# Editing a helical minibinder against a fungal P-loop hydrolase

An arginine sits on a strand of the target, its long, positively charged side chain offering both hydrogen bonds and a surface to lean on. Around it lies the site explored here, on a P-loop containing nucleoside triphosphate hydrolase protein from Helotiales. A 74-residue minibinder lays two helices across this site.

The target sequence, which may be one domain of the protein: MDEPPLGPPPIETTVLLLGDPEVGKSTFLSNPPSNLSSSASSTQAQLLLDSHQPFTFGIRFSNIPYRINFYDSSSPIDWKTLKPNVVVLCYAVPNRLSLINVQRFWAKQLQTAFQYELPILLLALKRDLRSEKDPNGIIYPQEGHRIAQELRCDRYMECSSMTGELVPEVWEDISRTAVLAAGGGKGGSSGGGGGLSDGGCVIM

The starting binder: MSRFLEEHYRILRESEEILREYYRLISERSGGLSEEEKNRLMMDAFKIYHREGRKPDPERLRRKFDELMRKYLG

The two are predicted to dock like this:
Amino acid sequence: MDEPPLGPPPIETTVLLLGDPEVGKSTFLSNPPSNLSSSASSTQAQLLLDSHQPFTFGIRFSNIPYRINFYDSSSPIDWKTLKPNVVVLCYAVPNRLSLINVQRFWAKQLQTAFQYELPILLLALKRDLRSEKDPNGIIYPQEGHRIAQELRCDRYMECSSMTGELVPEVWEDISRTAVLAAGGGKGGSSGGGGGLSDGGCVIM
Amino acid sequence: MSRFLEEHYRILRESEEILREYYRLISERSGGLSEEEKNRLMMDAFKIYHREGRKPDPERLRRKFDELMRKYLG
């Protein structure tokens, strides 16, 4: 016996990750925080494959259900045909070329593909691979932050999927941005503030 | 961009401004540190900033940055 849905259907919102191959986008998407992984699609037991996109996660924000659909530039669907609510530009800390390509290729492709207001975040992956003994080509957070400002990104983020460092914080940043970009915050628990209430995104 | 998203990032930019202030202070006061120590201090400051970003509290953030700088600079 199939039960009908008892609540309103979730509000859909889409996150698109752009960046060079091998910067770690698939690894990042394969390692959601534990509270989010219980609501993920059936792909959580293995490294996510491109054919499994979108990678879907459910959350509640101010007691309203949302479904966040993640794509990256390796999706079989041409990412330029998507209408994302959030774009995350990605580079790898040990790979300066990947940051250069964000500036000279990915950011420009994004601007050409999408002609509407769109939150844009910059994410540095593999932050654990910064070496104090390699002074050449090390990208430190102040440089990444400066590039985000030059590209007019709304936020600069870093994490390491290998060590888990800052991964929960990055997932929270992206998820909250995606919910707010889909219209979240209307009728929040605070009822009148100009900002987010304590009853915001409940995933951690 | 929606009004709620704009307000969200307006609040977070306050914390970003504080971080940039401390990047400058670190640069000005780190003459006694090796480059490795200076870079480690800046990476630690970024980590503190990023973890506070969900619920920014400027005074708490400044206290954490001051404590961090004291740890490295005395």

All structures and outcomes here come from prediction, so read them as plausible estimates rather than measurements.

That arginine is Arg155. Every target residue mentioned is numbered above 100, and lower numbers belong to the binder. Each candidate is built on the best design so far and compared with it, and its edits are kept only if the modelled interface improves.

## Tyr23Glu

With Tyr23Glu in the first helix, the modelled interface deteriorates, so tyrosine stays. Its ring rests against the target's Gln142, whereas the glutamate cannot be placed with confidence. Losing that packing may contribute, but the uncertain structure leaves the cause open.

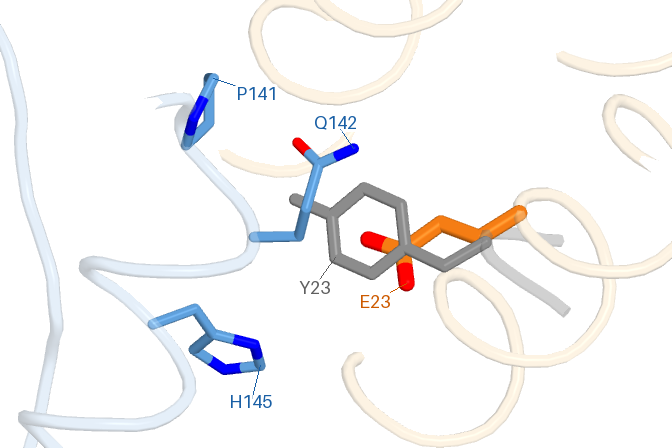
Tyr23Glu, with the old side chain in gray, the new one in orange, and target residues Pro141, Gln142 and His145 in blue. Throughout, dashed lines are the polar contacts of just the one model drawn; some don't hold up in repeat predictions, and the text doesn't count them.

## Tyr9Leu and Arg51Lys

This candidate combines Tyr9Leu in the first helix with Arg51Lys in the second, and the modelled interface improves. Both edits carry forward.

Tyr9 touches the target's Leu121, Asp154 and Arg155 and hydrogen-bonds to Thr177. The smaller leucine settles against Pro119 and Asp154, while the binder's His8 takes over the bond to Thr177. Lys51 still touches the target's Glu169 but gives up arginine's salt bridge to it and the contact with Leu166. Leucine may let the first helix seat better, though neither edit is tested alone here.

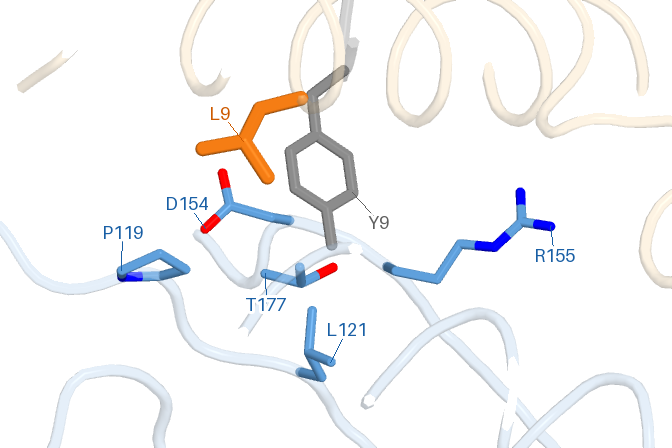
Tyr9Leu among target residues Pro119, Leu121, Asp154, Arg155 and Thr177.

## Leu5Met

The edit Leu5Met, early in the first helix, makes the modelled interface deteriorate sharply and is dropped. Leucine lies on a nonpolar target patch of Pro119, Leu180 and Ala181. Methionine covers the same patch and reaches Thr177 too, but the binder's Leu9 leaves Pro119, and Tyr49 and Arg54 lose hydrogen bonds to the target's backbone. Fitting the longer chain into this patch may disturb the rest.

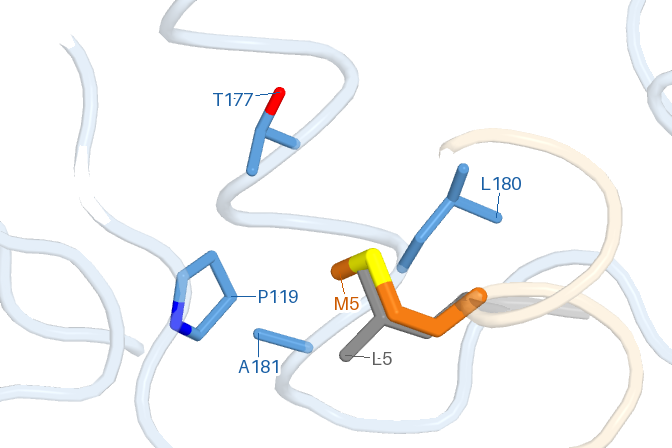
Leu5Met beside target residues Pro119, Thr177, Leu180 and Ala181.

## Asn39Trp

Asn39Trp, in the second helix, leaves the modelled interface about the same and is not kept. Tryptophan preserves asparagine's packing against the target's Tyr140 but not its hydrogen bond. Elsewhere, the binder's His50 gains contacts with Val170 and the Glu158 backbone, perhaps offsetting the loss.

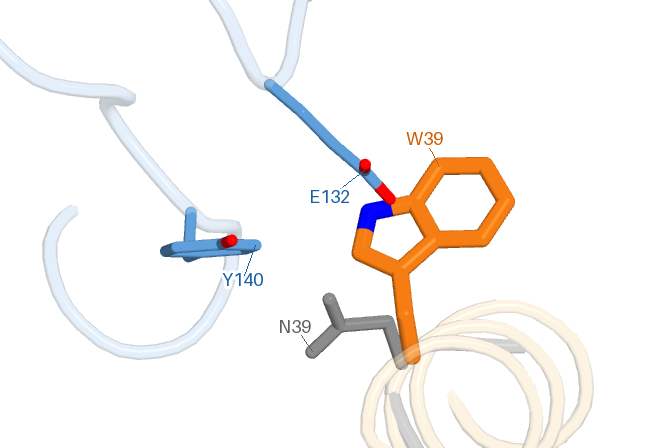
Asn39Trp with target residues Glu132 and Tyr140.

## His50Asp

When His50Asp enters the second helix, the modelled interface deteriorates, and histidine is retained. Its ring lies against the target's Met157, Glu158, Leu166 and Glu169. Aspartate forms a salt bridge with Arg155, but keeps only Leu166 from that group and sits near the negative Asp173. The bridge apparently cannot pay for lost packing and charge repulsion.

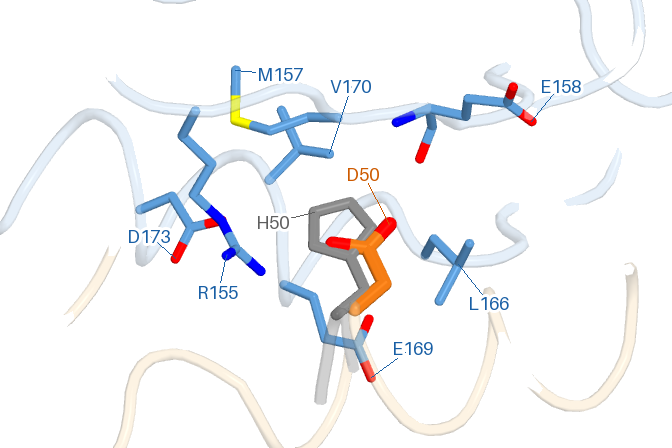
His50Asp amid target residues including Arg155, Met157, Leu166 and Asp173.

## Phe46Tyr and Lys47Gly

Phe46Tyr and Lys47Gly alter neighbors in the second helix, and the modelled interface deteriorates severely. Neither is kept. The tyrosine hydrogen-bonds to the target's backbone at Tyr156 and Glu158 but loses phenylalanine's contacts with Pro141 and His145. Glycine removes lysine's salt bridge to Glu165 and only grazes Leu166. Glycine also tends to destabilize helices, although this pair alone cannot apportion the damage.

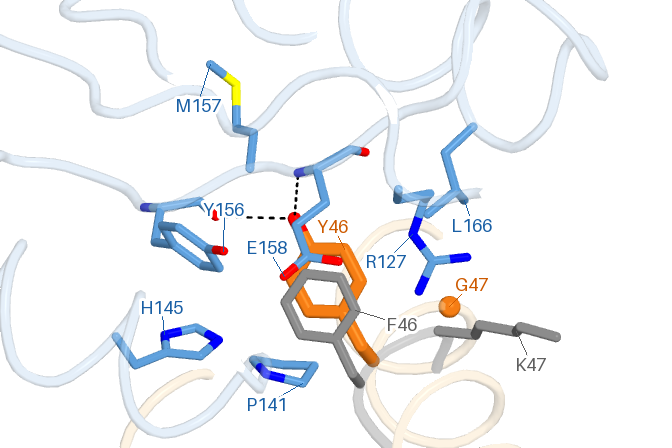
Phe46Tyr and Lys47Gly with target residues including Pro141, Tyr156, Glu158 and Leu166.

## Phe46Tyr

With Phe46Tyr alone, the modelled interface deteriorates, though less than with the pair. Phenylalanine stays. The new ring still meets the target's His145, Tyr156, Glu158 and Leu166 but loses Pro141 and Met157, suggesting that the added hydroxyl fits poorly. The comparison also implies that Lys47Gly adds harm in the previous candidate.

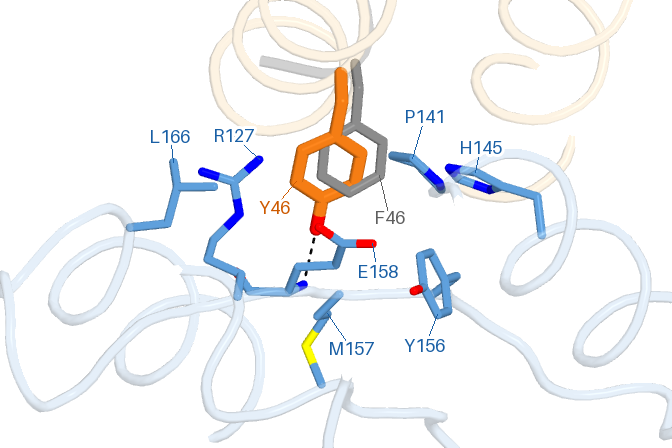
Phe46Tyr with target residues including Pro141, His145, Tyr156 and Met157.

## His8Tyr and Arg20Tyr

Placing His8Tyr and Arg20Tyr in the first helix makes little difference to how the modelled interface fares, and both are set aside. Tyr8 keeps the target's Arg176 and Leu180 but loses histidine's bond to Thr177. Tyr20 bonds to Gln149, as arginine does, and adds packing as well as bonds to the backbone of His145 and Arg146. The binder shifts and sheds contacts elsewhere, which may cancel these gains.

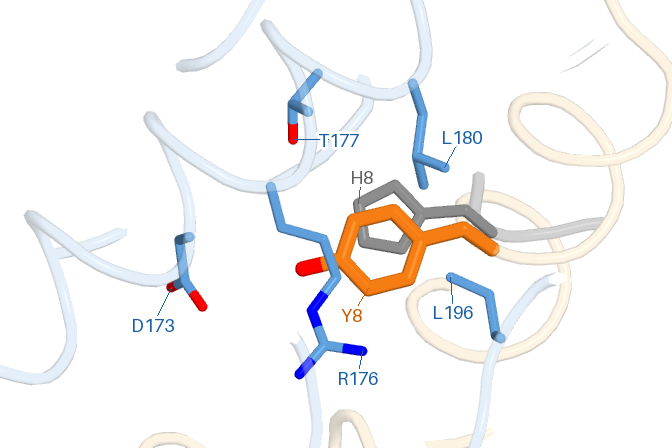
His8Tyr near target residues including Arg176, Thr177 and Leu180.

## Met1Gln

After Met1Gln at the binder's tip, the modelled interface holds steady, so methionine remains. It touches the target's Glu117, while glutamine merely brushes Leu180 and Gly183. This terminal contact seems to matter little.

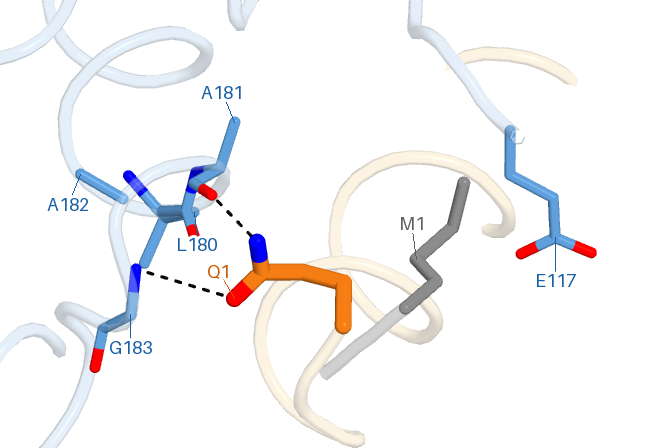
Met1Gln with target residues including Glu117, Leu180 and Gly183.

## Ser2Glu and Leu5Phe

Ser2Glu in the opening loop comes with Leu5Phe, and the modelled interface deteriorates steeply. Both are discarded. Serine hardly reaches the target, whereas glutamate presses against the like-charged Glu117. Phe5 occupies leucine's patch, but the binder's His8 loses Thr177 and Leu9 loses Pro119. Repulsion, crowding by the ring, or both could be responsible.

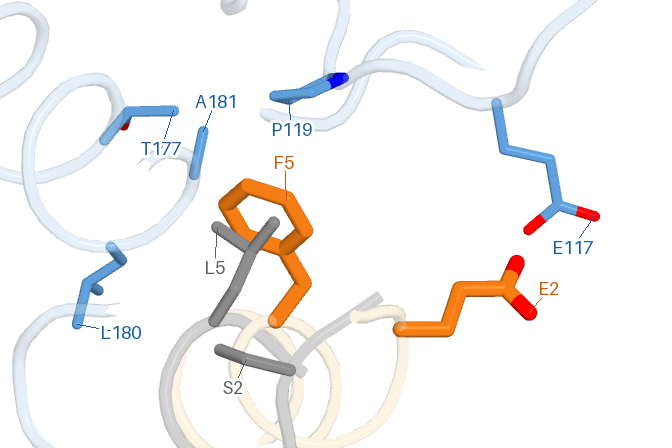
Ser2Glu and Leu5Phe beside target residues Glu117, Pro119, Thr177, Leu180 and Ala181.

## Met43Gly

Met43Gly removes a side chain from the second helix, and the modelled interface fares much as before. The edit is not adopted. Methionine's contact with the target's Pro141 disappears, and the binder's Phe46 and Tyr49 lose His145. The contacts do not explain why these losses are tolerated.

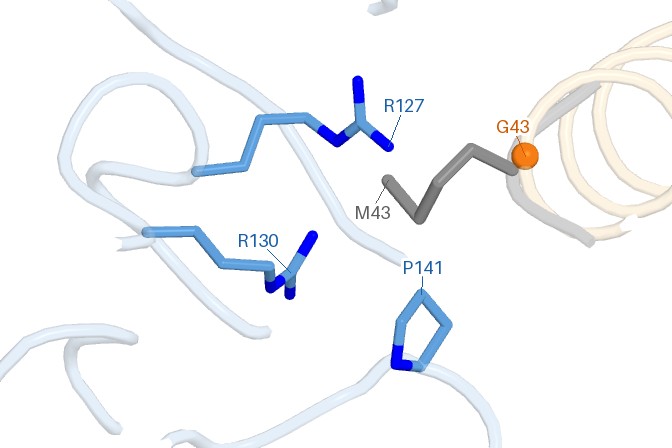
Met43Gly with target residues Arg127, Arg130 and Pro141.

## His8Tyr and Asn39Lys

Pairing His8Tyr with Asn39Lys leaves the modelled interface essentially level, and neither carries forward. Tyr8 retains histidine's packing without its bond to the target's Thr177. Lys39 keeps asparagine's interactions with Tyr140 and adds a salt bridge to Glu132. Charge pairs must compete with water, which may be why this one brings no evident benefit.

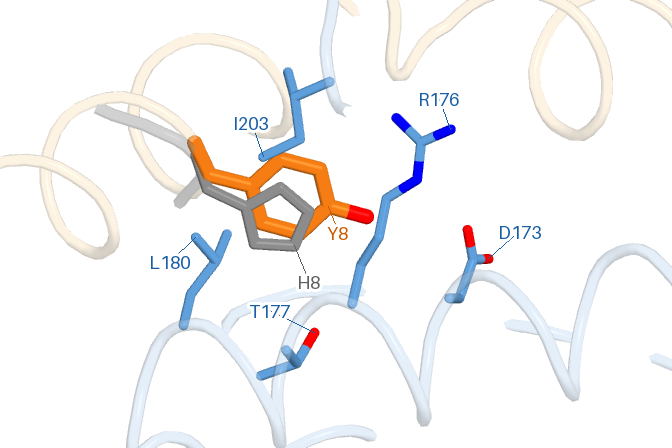
His8Tyr alongside target residues including Asp173, Arg176, Thr177 and Leu180.

## His50Phe

His50Phe changes a ring in the second helix, and the modelled interface improves, making this the best design so far. Phenylalanine keeps the target's Met157, Leu166 and Glu169, gives up Glu158, and reaches Arg155, Val170 and Asp173. Given the result with aspartate, this spot appears to prefer a broad nonpolar ring, which can cover both hydrophobic residues and the carbon stems of charged ones.

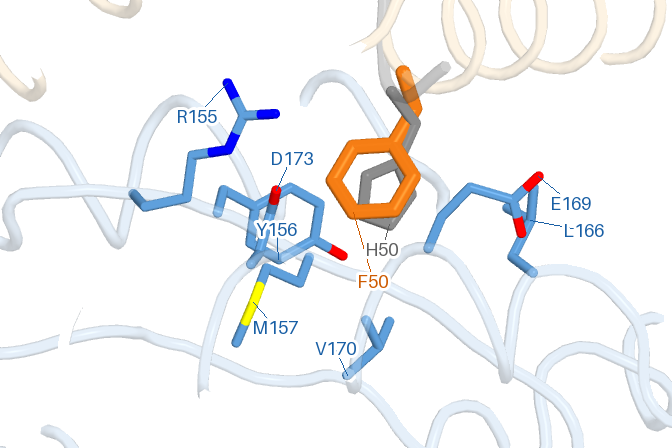
His50Phe among target residues including Arg155, Met157, Leu166, Val170 and Asp173.

## Lys51Arg

Lys51Arg restores the starting residue, with no appreciable change in the modelled interface. Lysine stays. In this setting, both side chains touch the target's Leu166 and form a salt bridge with Glu169. Their equivalence hints that Tyr9Leu drives the earlier paired gain, though neighboring position 50 has since changed.

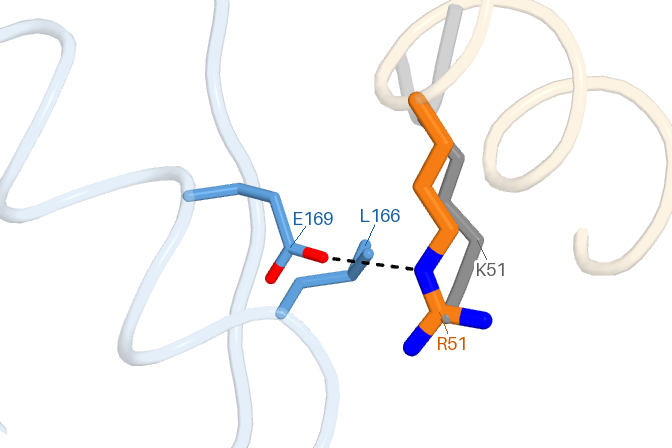
Lys51Arg next to target residues Leu166 and Glu169.

## Ser2Asn and Lys55Arg

With the loop edits Ser2Asn and Lys55Arg, the modelled interface neither improves nor deteriorates, and both are left behind. Where serine only skims the target's Leu180, asparagine bonds to its backbone and touches Lys186. Position 55 makes no lasting contact with either side chain. Extra contacts at this edge seem to add little.

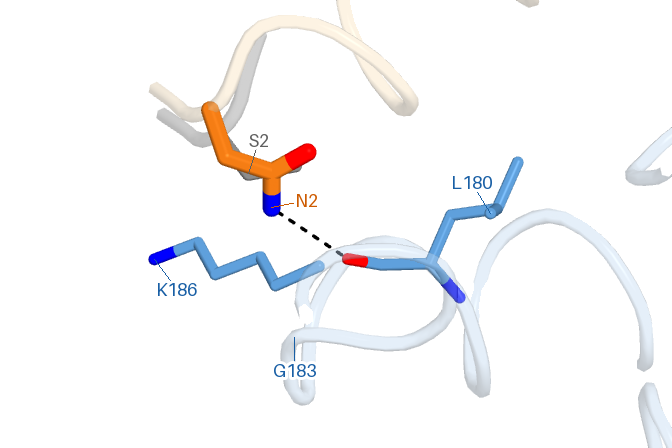
Ser2Asn with target residues Leu180, Gly183 and Lys186.

## Leu12Phe

The next candidate carries Leu12Phe in the first helix, and the modelled interface improves. The edit is kept. Leucine touches only the target's Arg155, while phenylalanine spans Arg155 and Asp173. The binder's His8 regains Thr177 and Leu9 regains Pro119, although Arg13 loses a salt bridge to Asp154. Aromatic faces interact favorably with arginine, a plausible source of the gain.

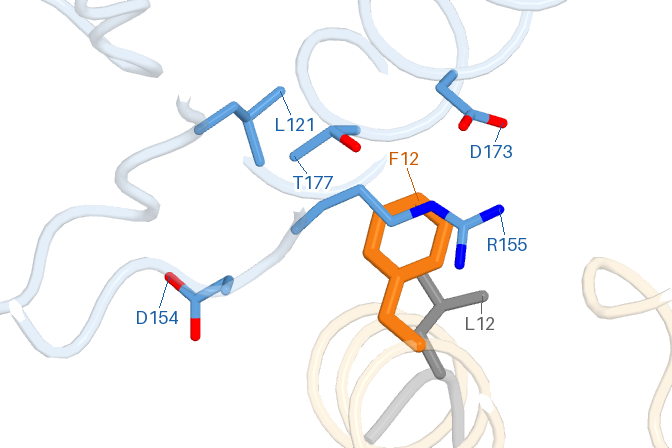
Leu12Phe beside target residues Leu121, Asp154, Arg155, Asp173 and Thr177.

## Arg20Asp and Lys47Asp

Arg20Asp and Lys47Asp reverse a charge on each helix, and the modelled interface improves. Both join the best design so far.

Asp20 keeps a hydrogen bond to the target's Gln149 and adds one to His145, while the binder's Glu16 also bonds to Gln149. Asp47 trades lysine's salt bridge with Glu165 for one with Arg127, despite remaining near the negative Glu165. The target thus offers position 47 a partner of either sign. Which edit matters more is unresolved.

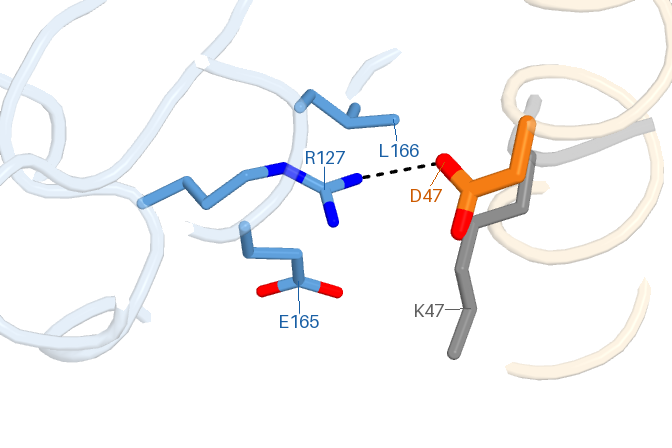
Lys47Asp with target residues Arg127, Glu165 and Leu166.

## Leu5Arg and Tyr23Leu

Leu5Arg and Tyr23Leu, both in the first helix, leave the modelled interface roughly where it stands and are not retained. Arg5 leaves the target's Pro119 and Ala181, keeps Leu180 and forms a salt bridge with Glu117. Leu23 loses tyrosine's contact with Gln142 and scarcely meets His145. The bridge may compensate for lost packing, and arginine may avoid crowding the patch that methionine and phenylalanine occupy.

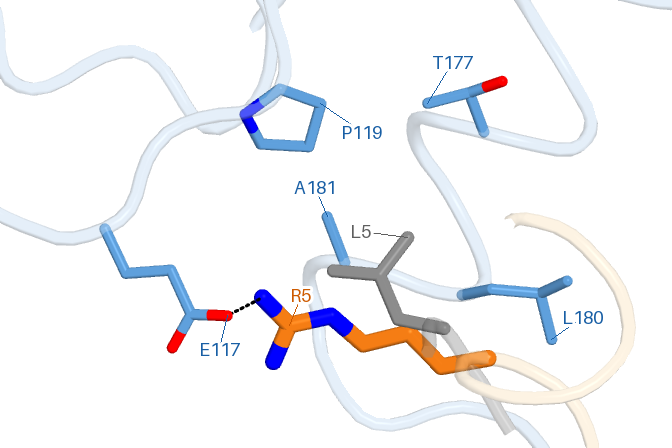
Leu5Arg near target residues Glu117, Pro119, Thr177, Leu180 and Ala181.

## The resulting design

The best design overall carries Tyr9Leu, Leu12Phe, Arg20Asp, Lys47Asp, His50Phe and Arg51Lys. Its modelled interface improves greatly on the starting one and is predicted with confidence.

Its sequence: MSRFLEEHLRIFRESEEILDEYYRLISERSGGLSEEEKNRLMMDAFDIYFKEGRKPDPERLRRKFDELMRKYLG

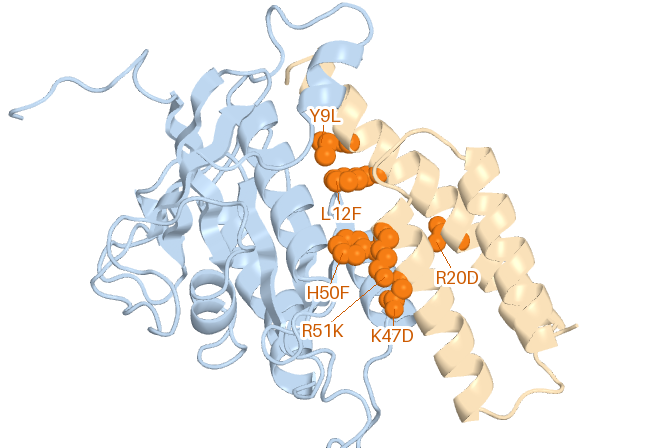
The whole final complex, with the target in pale blue, the binder in pale orange, and side chains that differ from the start as orange spheres.

## What this target wants from a binder

The predictions favor nonpolar aromatic rings around the target's strand from Arg155 to Glu158. The binder's Phe12 leans on Arg155, Phe50 covers Met157, Leu166 and Val170, and Phe46 lies between the strand and Pro141. Leucines suit positions 5 and 9, near the target's Pro119 and Asp154 respectively.

Around this core, they favor polar partners: aspartates at binder positions 20 and 47, supported only as a pair, facing His145 and Gln149 on one side and Arg127 on the other. Lysine and arginine serve equally at 51, and positions 1, 8, 39 and 43 tolerate the replacements tried.

For predicted binding, avoid tyrosine at 46, especially with glycine at 47, along with aspartate at 50, glutamate at 23, methionine at 5, and phenylalanine at 5 combined with glutamate at 2. Several of these make a new contact while others are lost, so judge each edit by the whole modelled interface.